The starting design was a nanobody that sat against a largely β-strand surface of CheW, a chemotaxis protein from an unclassified member of the Spirochaetota. All structures and binding effects described here were computed, and none was measured.

The target sequence: MPVETDINVTANSAQQYVTFIINNEIYGIEVLRVKEIVGMTTITPVPNSEKYLKGVINLRGLVVPVIDLRLKFNLPEKEYDAFTVILIVEHKNSLVGVIVDSVSDVITAKGKLQDVPNFHTSIEREVLKGVLNQDNNLIIILNPDIMLTAKDVESISEFGEDSAVDEEAKEKF

The starting nanobody sequence: QVQLQESGGGLVQPGGSLRLSCAASGTIRSSLLMGWYRQAPGKERELVASIFSGGYTQYAESVEGRFTISRDNVKNTLYLQMNSLKPEDTAMYYCRDHQYNSWGQGTQVTVSS

The predicted pose of the binder on its target:
């Protein structure tokens, strides 16, 4: 049997994380910030955007920007496959899609987050909330609020003004 | 806490079909990740199929094209439709809800002539 360390999860779920893989490292995002997990779908490119801002998707009528975390972290590109998914994450009062290599688990933290040590320089420390060392795994916890920069938001807004997207979706940027 | 109970296993001939069910004691509508796992005698438990909250599904290479995972959020039930069964599919099958870290007790599937 897999290890089961906690049989009760509070309605708050404040200490739960969705875990996922990027370049063989395990990352996590607070479960309450993840609205759903979807497969890869058609991404409409946004002109004059950063490489990691792959574009926008249509999520049931909502225009959701999508970033590729490998590119955001300056990691080698990987061709998308059947395990590649988009995490739909709450970013302030809007949504952002985050492309990851695969989703591994939903875990409950057994301890507090530790400070991020001087890590490999490819990841900006400001996107990291901390590190969880649990069950022989080092899990890097990300802060979804800083996944998009002001320039990214500007690029998306300019695209939305010139495209045939509904006004409700534009308001969520 | 969600409790899970599998059913639908049994003895079947090669090429046959079975549909496994996993009844949940509470809602699974908000579960971001559920899956079916199997464990053959003397082997480690392995992932067979996953289903995400958005409805996207993933399968182990060994079952791709033969098995279909689905869930019914009204009945709070996870399913595994298994077609074109082979002797190597013989195993104890478990459902899991990753969000509540819940496992069922398992249901035996035996494929033999």
């Amino acid at each position: 049997m897999p290890v089961e360390t906690d049989i009760n999860v509070t309605a708050n779920s404040a200490q739960q994380y969705v875990t996922f893989i990027i370049n063989n490292e395990i990352y996590g995002i607070e479960v309450l910030r993840v609205k759903e997990i979807v497969g890869m779908t058609t991404i409409t490119p946004v002109p004059n955007s950063e490489k990691y801002l792959k574009g926008v998707i249509n999520l049931r009528g909502l225009v959701v920007p999508v970033i590729d975390l490998r590119l955001k972290f300056n990691l080698p590109e990987k061709e998308y496959d059947a395990f590649t998914v988009i995490l739909i994450v709450e970013h302030k009062n809007s949504l952002v899609g985050v492309i990851v290599d695969s989703v591994s688990d939903v875990i409950t933290a057994k301890g507090k987050l530790q400070d991020v040590p001087n890590f490999h320089t490819s990841i900006e420390r400001e996107v990291l909330k901390g590190v969880l060392n649990q069950d022989n795994n080092l899990i890097i916890i990300l802060n979804p609020d800083i996944m998009l920069t002001a320039k990214d938001v500007e690029s998306i807004s300019e695209f939305g003004e010139d495209s045939a997207v509904d006004e409700e979706a534009k308001e969520k940027f | 806490q969600v409790q899970l109970q599998e059913s639908g296993g049994g003895l079947v001939q090669p090429g046959g079909s079975l549909r496994l069910s996993c009844a949940a004691s509470g809602t699974i509508r908000s579960s971001l990740l559920m899956g079916w796992y199997r464990q053959a005698p003397g082997k480690e438990r392995e992932l067979v199929a996953s289903i995400f909250s958005g409805g996207y599904t993933q399968y182990a290479e060994s079952v791709e094209g033969r098995f279909t995972i689905s869930r019914d959020n009204v009945k709070n039930t996870l399913y595994l439709q298994m077609n074109s069964l082979k002797p190597e599919d013989t195993a104890m099958y478990y459902c899991r809800d990753h969000q509540y870290n819940s496992w069922g007790q398992g249901t035996q599937v035996t494929v033999s002539s």

Residues are numbered sequentially along each chain, without an antibody scheme. The nanobody's CDR2 supplied much of the interface. Its Phe52 lay against target Ile37, Val85 and Val103, while its Ser53 and Gly54 hydrogen-bonded to the backbone of Ile37. Its Tyr56 and Gln58 reached the target loop bearing Ala82 and Phe83. From CDR1, Leu32 touched target Val34. In CDR3, Arg96 formed a salt bridge with target Asp105, His98 hydrogen-bonded to the same residue, and Gln99 made a backbone hydrogen bond to target Gln16. Each variant was built from, and compared with, the best design so far, called the parent.

The first variant changed serine 53 to glutamate and tyrosine 56 to histidine, and predicted binding was greatly reduced. Ser53 had rested against target Glu36, and Tyr56 had covered target Val38, Gly39 and Val85. The variant could not be placed reliably, so its contacts were unknown. Repulsion between the new glutamate and Glu36 was a plausible cause, although this pair alone could not establish it.

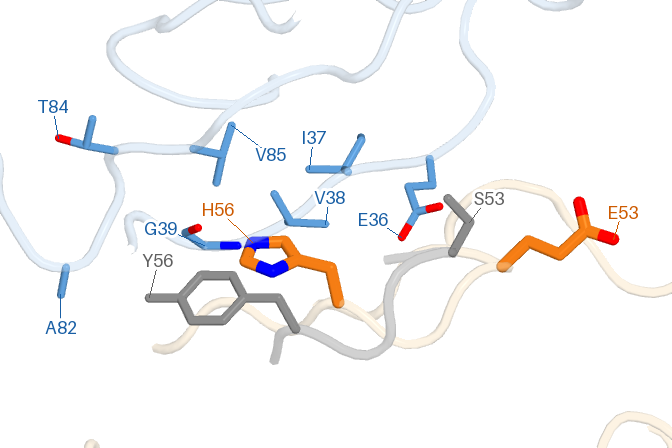
Serine 53 to glutamate and tyrosine 56 to histidine near target Glu36, Ile37 and Val38, with old side chains gray, new ones orange and target residues blue. These views use one predicted model apiece and draw its polar contacts as dashes; the text counts only contacts that most of the models share.

Mutating phenylalanine 52 to leucine and histidine 98 to phenylalanine was predicted to be very harmful. No dependable model of the complex emerged. Leucine offered less surface to the hydrophobic patch around target Ile37, and phenylalanine could not reproduce the histidine's hydrogen bond to target Asp105, but the two effects could not be separated.

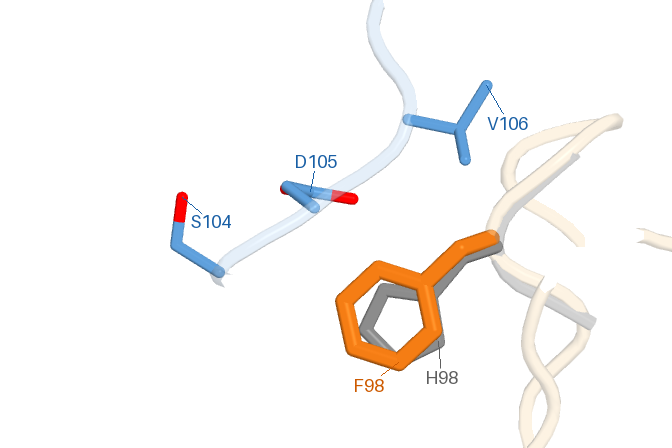
Histidine 98 to phenylalanine, overlaid on the parent's pose beside target Ser104, Asp105 and Val106.

In CDR1, leucine 32 to phenylalanine was paired with leucine 33 to serine, giving a variant far inferior by the score. Leu32 had leaned on target Val34, whereas Leu33 had only grazed the target strand from Val103 to Asp105. The new binding geometry was uncertain. A ring may have fitted poorly at position 32, or serine may have deprived the loop of nonpolar support.

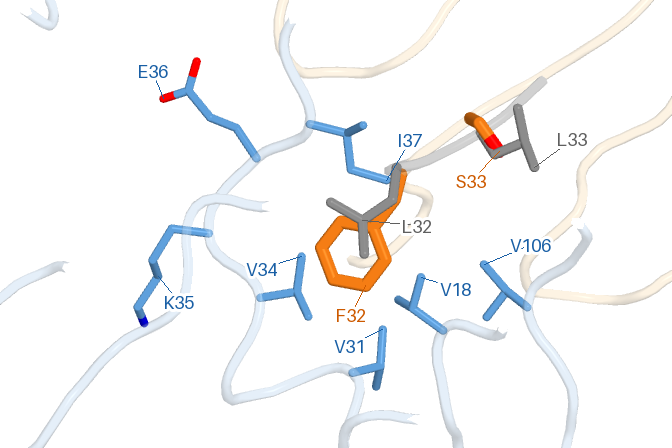
Leucine 32 to phenylalanine and leucine 33 to serine, overlaid on the parent's pose near target Val34, Ile37 and Val106.

Leucine 32 to valine, tyrosine 56 to methionine and histidine 98 to isoleucine together reduced predicted binding sharply and left no trustworthy arrangement to inspect. Valine shortened the side chain facing target Val34. The other replacements removed polar groups that had bonded to the target's Ala82 backbone and to Asp105, and any of these losses could have contributed.

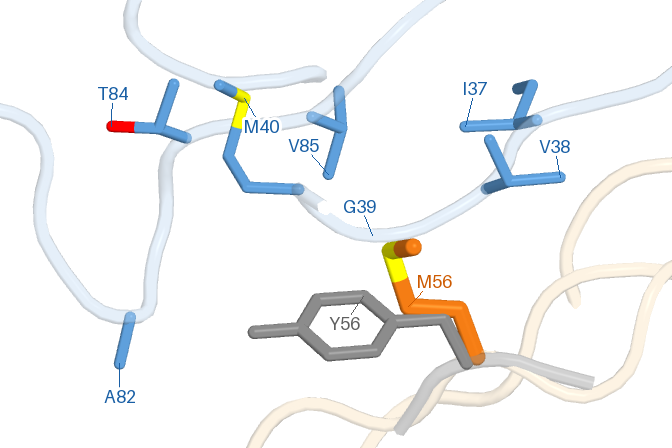
Tyrosine 56 to methionine, superimposed on the parent's pose near target Val38, Gly39, Ala82 and Val85.

The variant carrying glutamine 58 to leucine and tyrosine 100 to arginine was much inferior by the score. Leu58 still lay against target Phe83 but lacked the glutamine's hydrogen bonds to the backbone of Ala82 and Phe83. A new contact between binder Gln99 and target Val31 did not compensate. Neither residue at position 100 touched the target steadily, so the lost amide was the likelier cause, although an indirect effect of arginine remained possible.

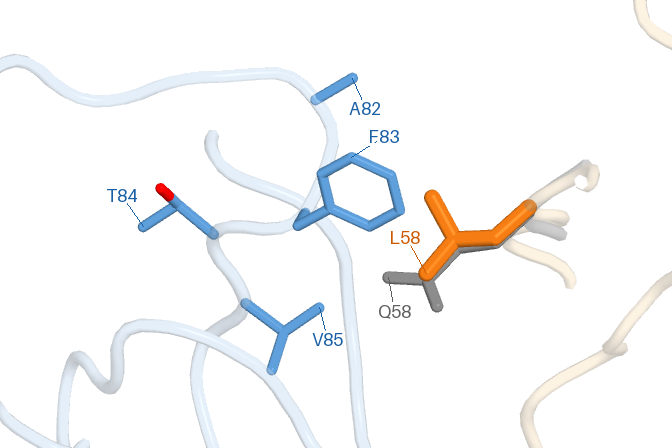
Glutamine 58 to leucine beside target Ala82 and Phe83.

Next came leucine 32 to tyrosine, serine 53 to glycine and arginine 96 to glutamine, a combination predicted to be strongly harmful. Its position on CheW was unresolved. Glycine removed the side chain that had met target Glu36, glutamine lacked the charge for a salt bridge with target Asp105, and tyrosine added bulk near target Val34. No single mutation could be blamed.

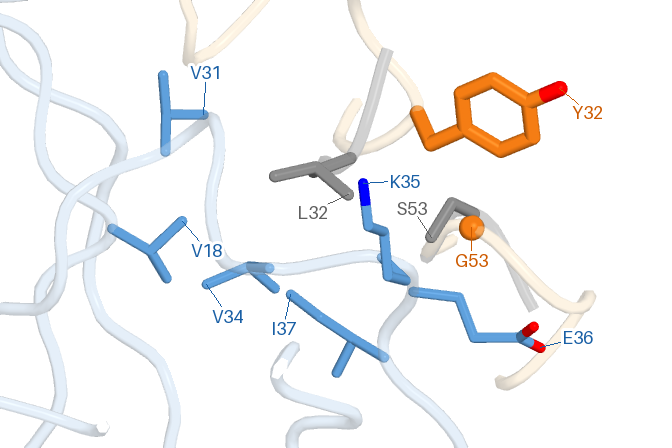
Leucine 32 to tyrosine and serine 53 to glycine, overlaid on the parent's pose near target Val34, Glu36 and Ile37.

With phenylalanine 52 to leucine and histidine 98 to leucine, predicted binding was again greatly reduced, and the complex could not be modelled with confidence. Both variants containing Leu52 had now fared badly, suggesting that target Ile37, Val85 and Val103 preferred a broad aromatic partner. Both had also replaced binder His98, however, which kept that inference tentative.

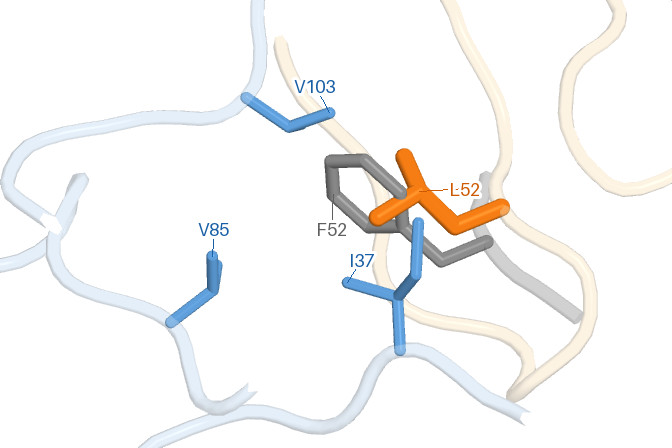
Phenylalanine 52 to leucine among target Ile37, Val85 and Val103.

Serine 53 to asparagine, combined with tyrosine 56 to histidine, improved predicted binding. Asn53 kept the contact with target Glu36 and hydrogen-bonded to the backbone of target Lys35 as well as Ile37. His56 stayed against target Val38 and Gly39 but gave up the tyrosine's contacts with Ala82 and Val85. This variant differed from the first only at position 53, so asparagine was clearly favored over glutamate there. Probably its neutral amide, able both to donate and to accept hydrogen bonds, suited exposed backbone beside an acidic residue. Both mutations were carried into the new parent.

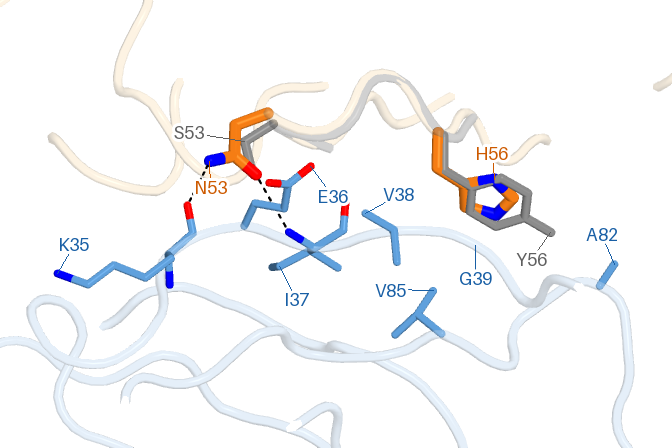
Serine 53 to asparagine and tyrosine 56 to histidine along target Lys35 to Gly39.

On this parent, glycine 54 to methionine, tyrosine 59 to isoleucine and arginine 96 to asparagine were predicted to be very harmful as a set. The replaced residues had only marginal contacts in the parent: Gly54 around target Ile37, Tyr59 with target Phe83 and Arg96 with target Asp105. With no reliable structure for the variant, those contacts did not explain so large a loss.

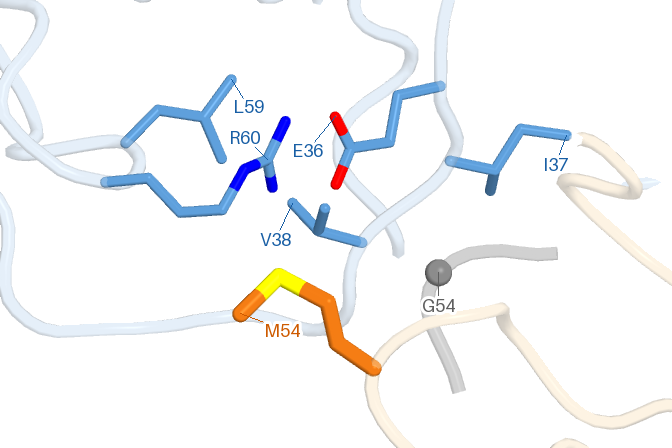
Glycine 54 to methionine near target Glu36, Ile37, Val38, Leu59 and Arg60.

Changing asparagine 53 to lysine and glycine 54 to asparagine produced a design far inferior by the score, with no well-defined placement. Lysine might have seemed a natural partner for target Glu36, but it replaced the amide that had engaged the target backbone at Lys35 and Ile37. That geometry may have mattered more than charge, or Asn54 may have crowded the turn.

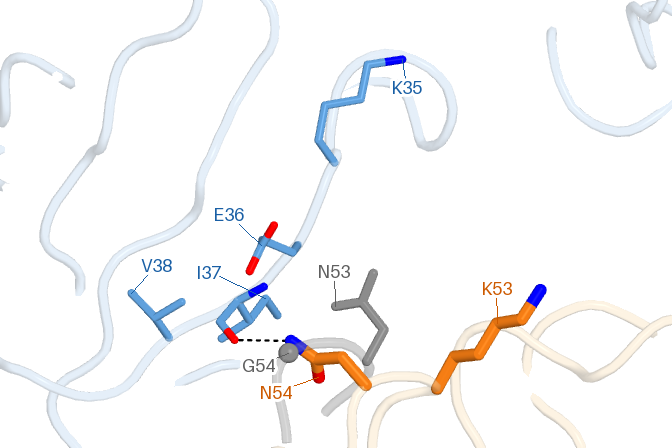
Asparagine 53 to lysine and glycine 54 to asparagine beside target Lys35 to Val38.

Phenylalanine 52 to tyrosine with glycine 54 to serine was predicted to be helpful. Tyr52 preserved the ring against target Ile37 and Val103 and reached Val85, a contact that Phe52 had lacked in the parent. Where glycine had made only glancing contact, Ser54 nestled against target Glu36 and Val38 and hydrogen-bonded to the Ile37 backbone. Either small addition could have tightened the fit, and the variant became the parent with both.

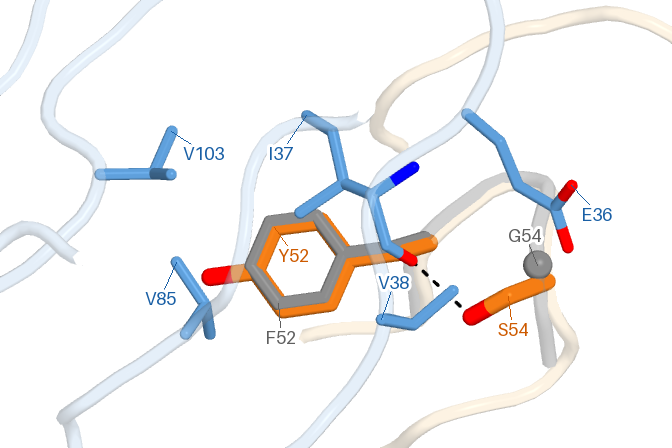
Phenylalanine 52 to tyrosine and glycine 54 to serine with target Glu36, Ile37, Val38, Val85 and Val103.

After serine 54 to aspartate and histidine 98 to phenylalanine, predicted binding was severely reduced, and no credible complex was obtained. Aspartate would have put a negative charge where serine had touched target Glu36, recalling the glutamate tried at position 53. The histidine's bond to target Asp105 was forfeited too, so repulsion remained an inference.

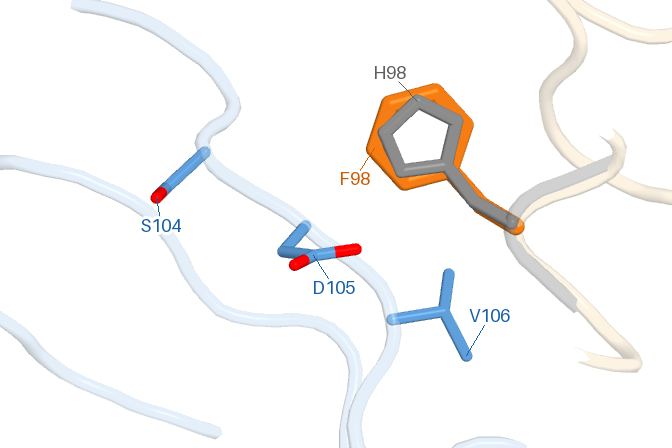
Histidine 98 to phenylalanine, superimposed on the parent's pose near target Ser104, Asp105 and Val106.

The variant combining leucine 32 to alanine, leucine 33 to isoleucine and tyrosine 52 to glycine was much inferior by the score. Its orientation on the target was uncertain. In the parent, Leu32 had touched target Val34 and Ile37, and Tyr52 had covered the adjoining hydrophobic patch. Cutting back both side chains probably removed too much nonpolar surface, while the effect of Ile33 could not be discerned.

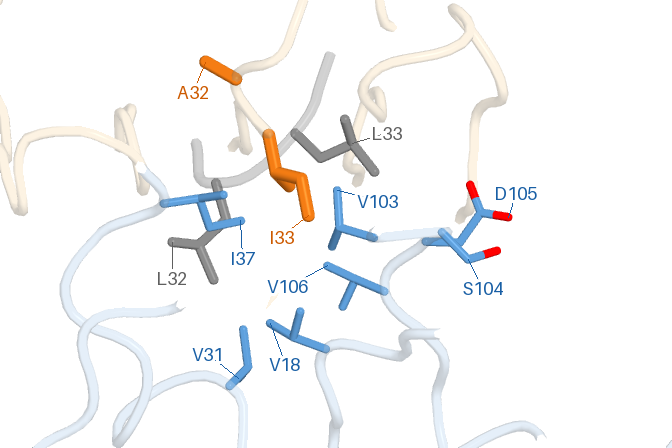
Leucine 32 to alanine and leucine 33 to isoleucine near target Val31, Ile37 and Val103.

Leucine 33 to lysine and serine 54 to tyrosine were jointly predicted to be highly harmful, and the model gave no dependable contacts. Lysine introduced a charge where leucine had skimmed target Val103 to Asp105. Tyrosine required far more room than the serine fitted between target Glu36 and Val38. Either a partly buried charge or crowding could have been responsible.

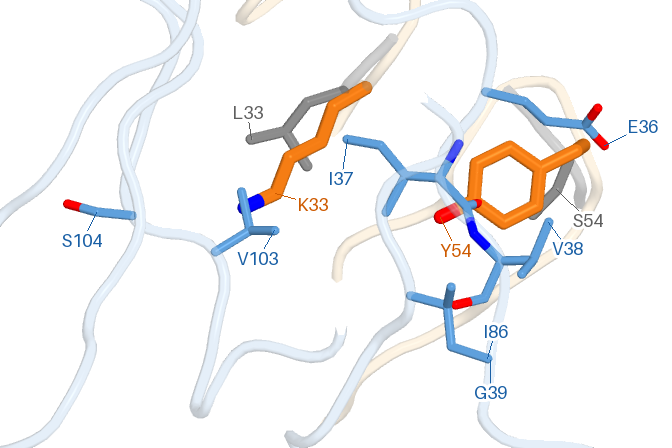
Leucine 33 to lysine and serine 54 to tyrosine, overlaid on the parent's pose near target Glu36, Ile37, Val38 and Val103.

Mutating leucine 33 to phenylalanine and serine 54 to glycine reduced predicted binding, though less drastically. Phe33 gained contacts with target Val103, Asp105 and Val106. Gly54 bonded to target Ile37 through the two backbones but lost the serine's contacts with Glu36 and Val38. The added aromatic surface apparently failed to repay that loss, or carried a cost of its own.

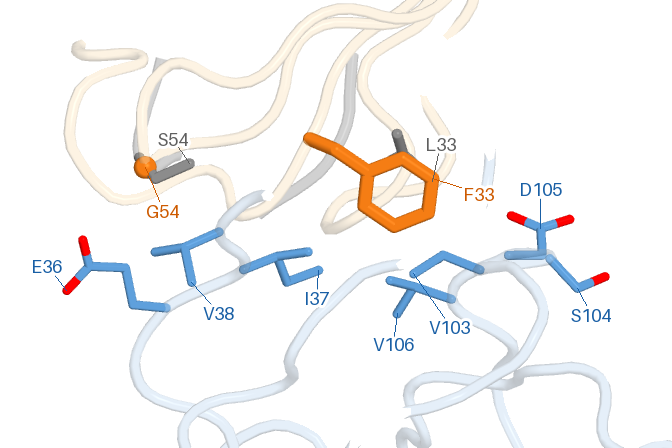
Leucine 33 to phenylalanine and serine 54 to glycine with target Glu36 to Val38 and Val103 to Val106.

Leucine 33 to isoleucine, histidine 98 to phenylalanine and glutamine 99 to threonine gave a variant superior by the score, and all three were retained. Ile33 settled against target Ile37, whereas leucine had hardly engaged CheW. Phe98 lost the hydrogen bond to target Asp105 but lay against that residue and Val106. Thr99 kept the backbone bond to target Gln16. Better nonpolar fit was a reasonable explanation, though no mutation was isolated. Ile33 and Phe98 had both appeared in rejected variants, suggesting that the accompanying mutations had caused much of the damage there.

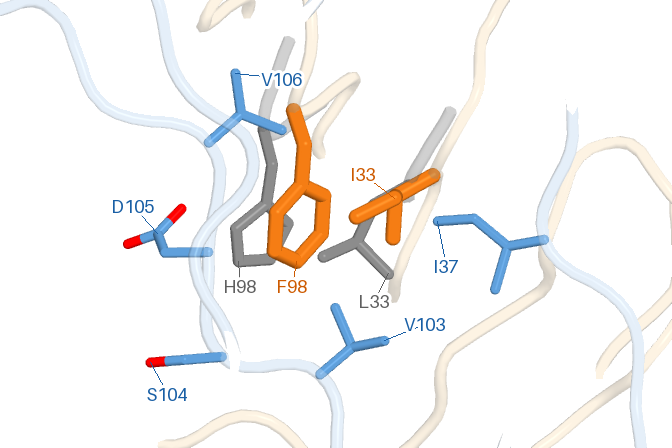
Leucine 33 to isoleucine and histidine 98 to phenylalanine near target Ile37, Asp105 and Val106.

This variant was the best overall, with predicted binding greatly improved over the start and a confidently modelled interface. It differed from the starting nanobody in carrying Ile33, Tyr52, Asn53, Ser54, His56, Phe98 and Thr99.

The final sequence: QVQLQESGGGLVQPGGSLRLSCAASGTIRSSLIMGWYRQAPGKERELVASIYNSGHTQYAESVEGRFTISRDNVKNTLYLQMNSLKPEDTAMYYCRDFTYNSWGQGTQVTVSS

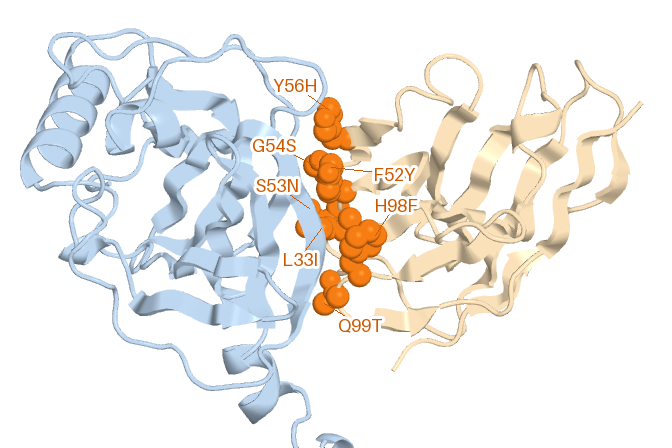
The whole final complex, with CheW pale blue, the nanobody pale orange and side chains that differ from the start as orange spheres.

Taken together, the predictions favored a binder that covered the side chain of target Ile37 while hydrogen-bonding to its backbone. An aromatic ring at binder position 52 and isoleucine at 33 supplied the cover, with leucine at 32 meeting target Val34. Compact, neutral polar residues supplied the bonds, asparagine at 53 and serine at 54, and histidine sufficed at 56. Around this center, the favored design kept glutamine at 58 for the backbone of target Ala82 and Phe83, arginine at 96 for target Asp105, a ring at 98 against target Val106, and a backbone bond from 99 to target Gln16.

The predictions disfavored variants with charged residues at binder positions 53 or 54, bulky ones at 54, smaller side chains at 52, polar ones at 33, or replacements for Leu32, Gln58 or Arg96. Because mutations came in groups, most of these cautions applied to combinations. The clearest single preference was for a neutral amide over an acid at position 53, beside target Glu36.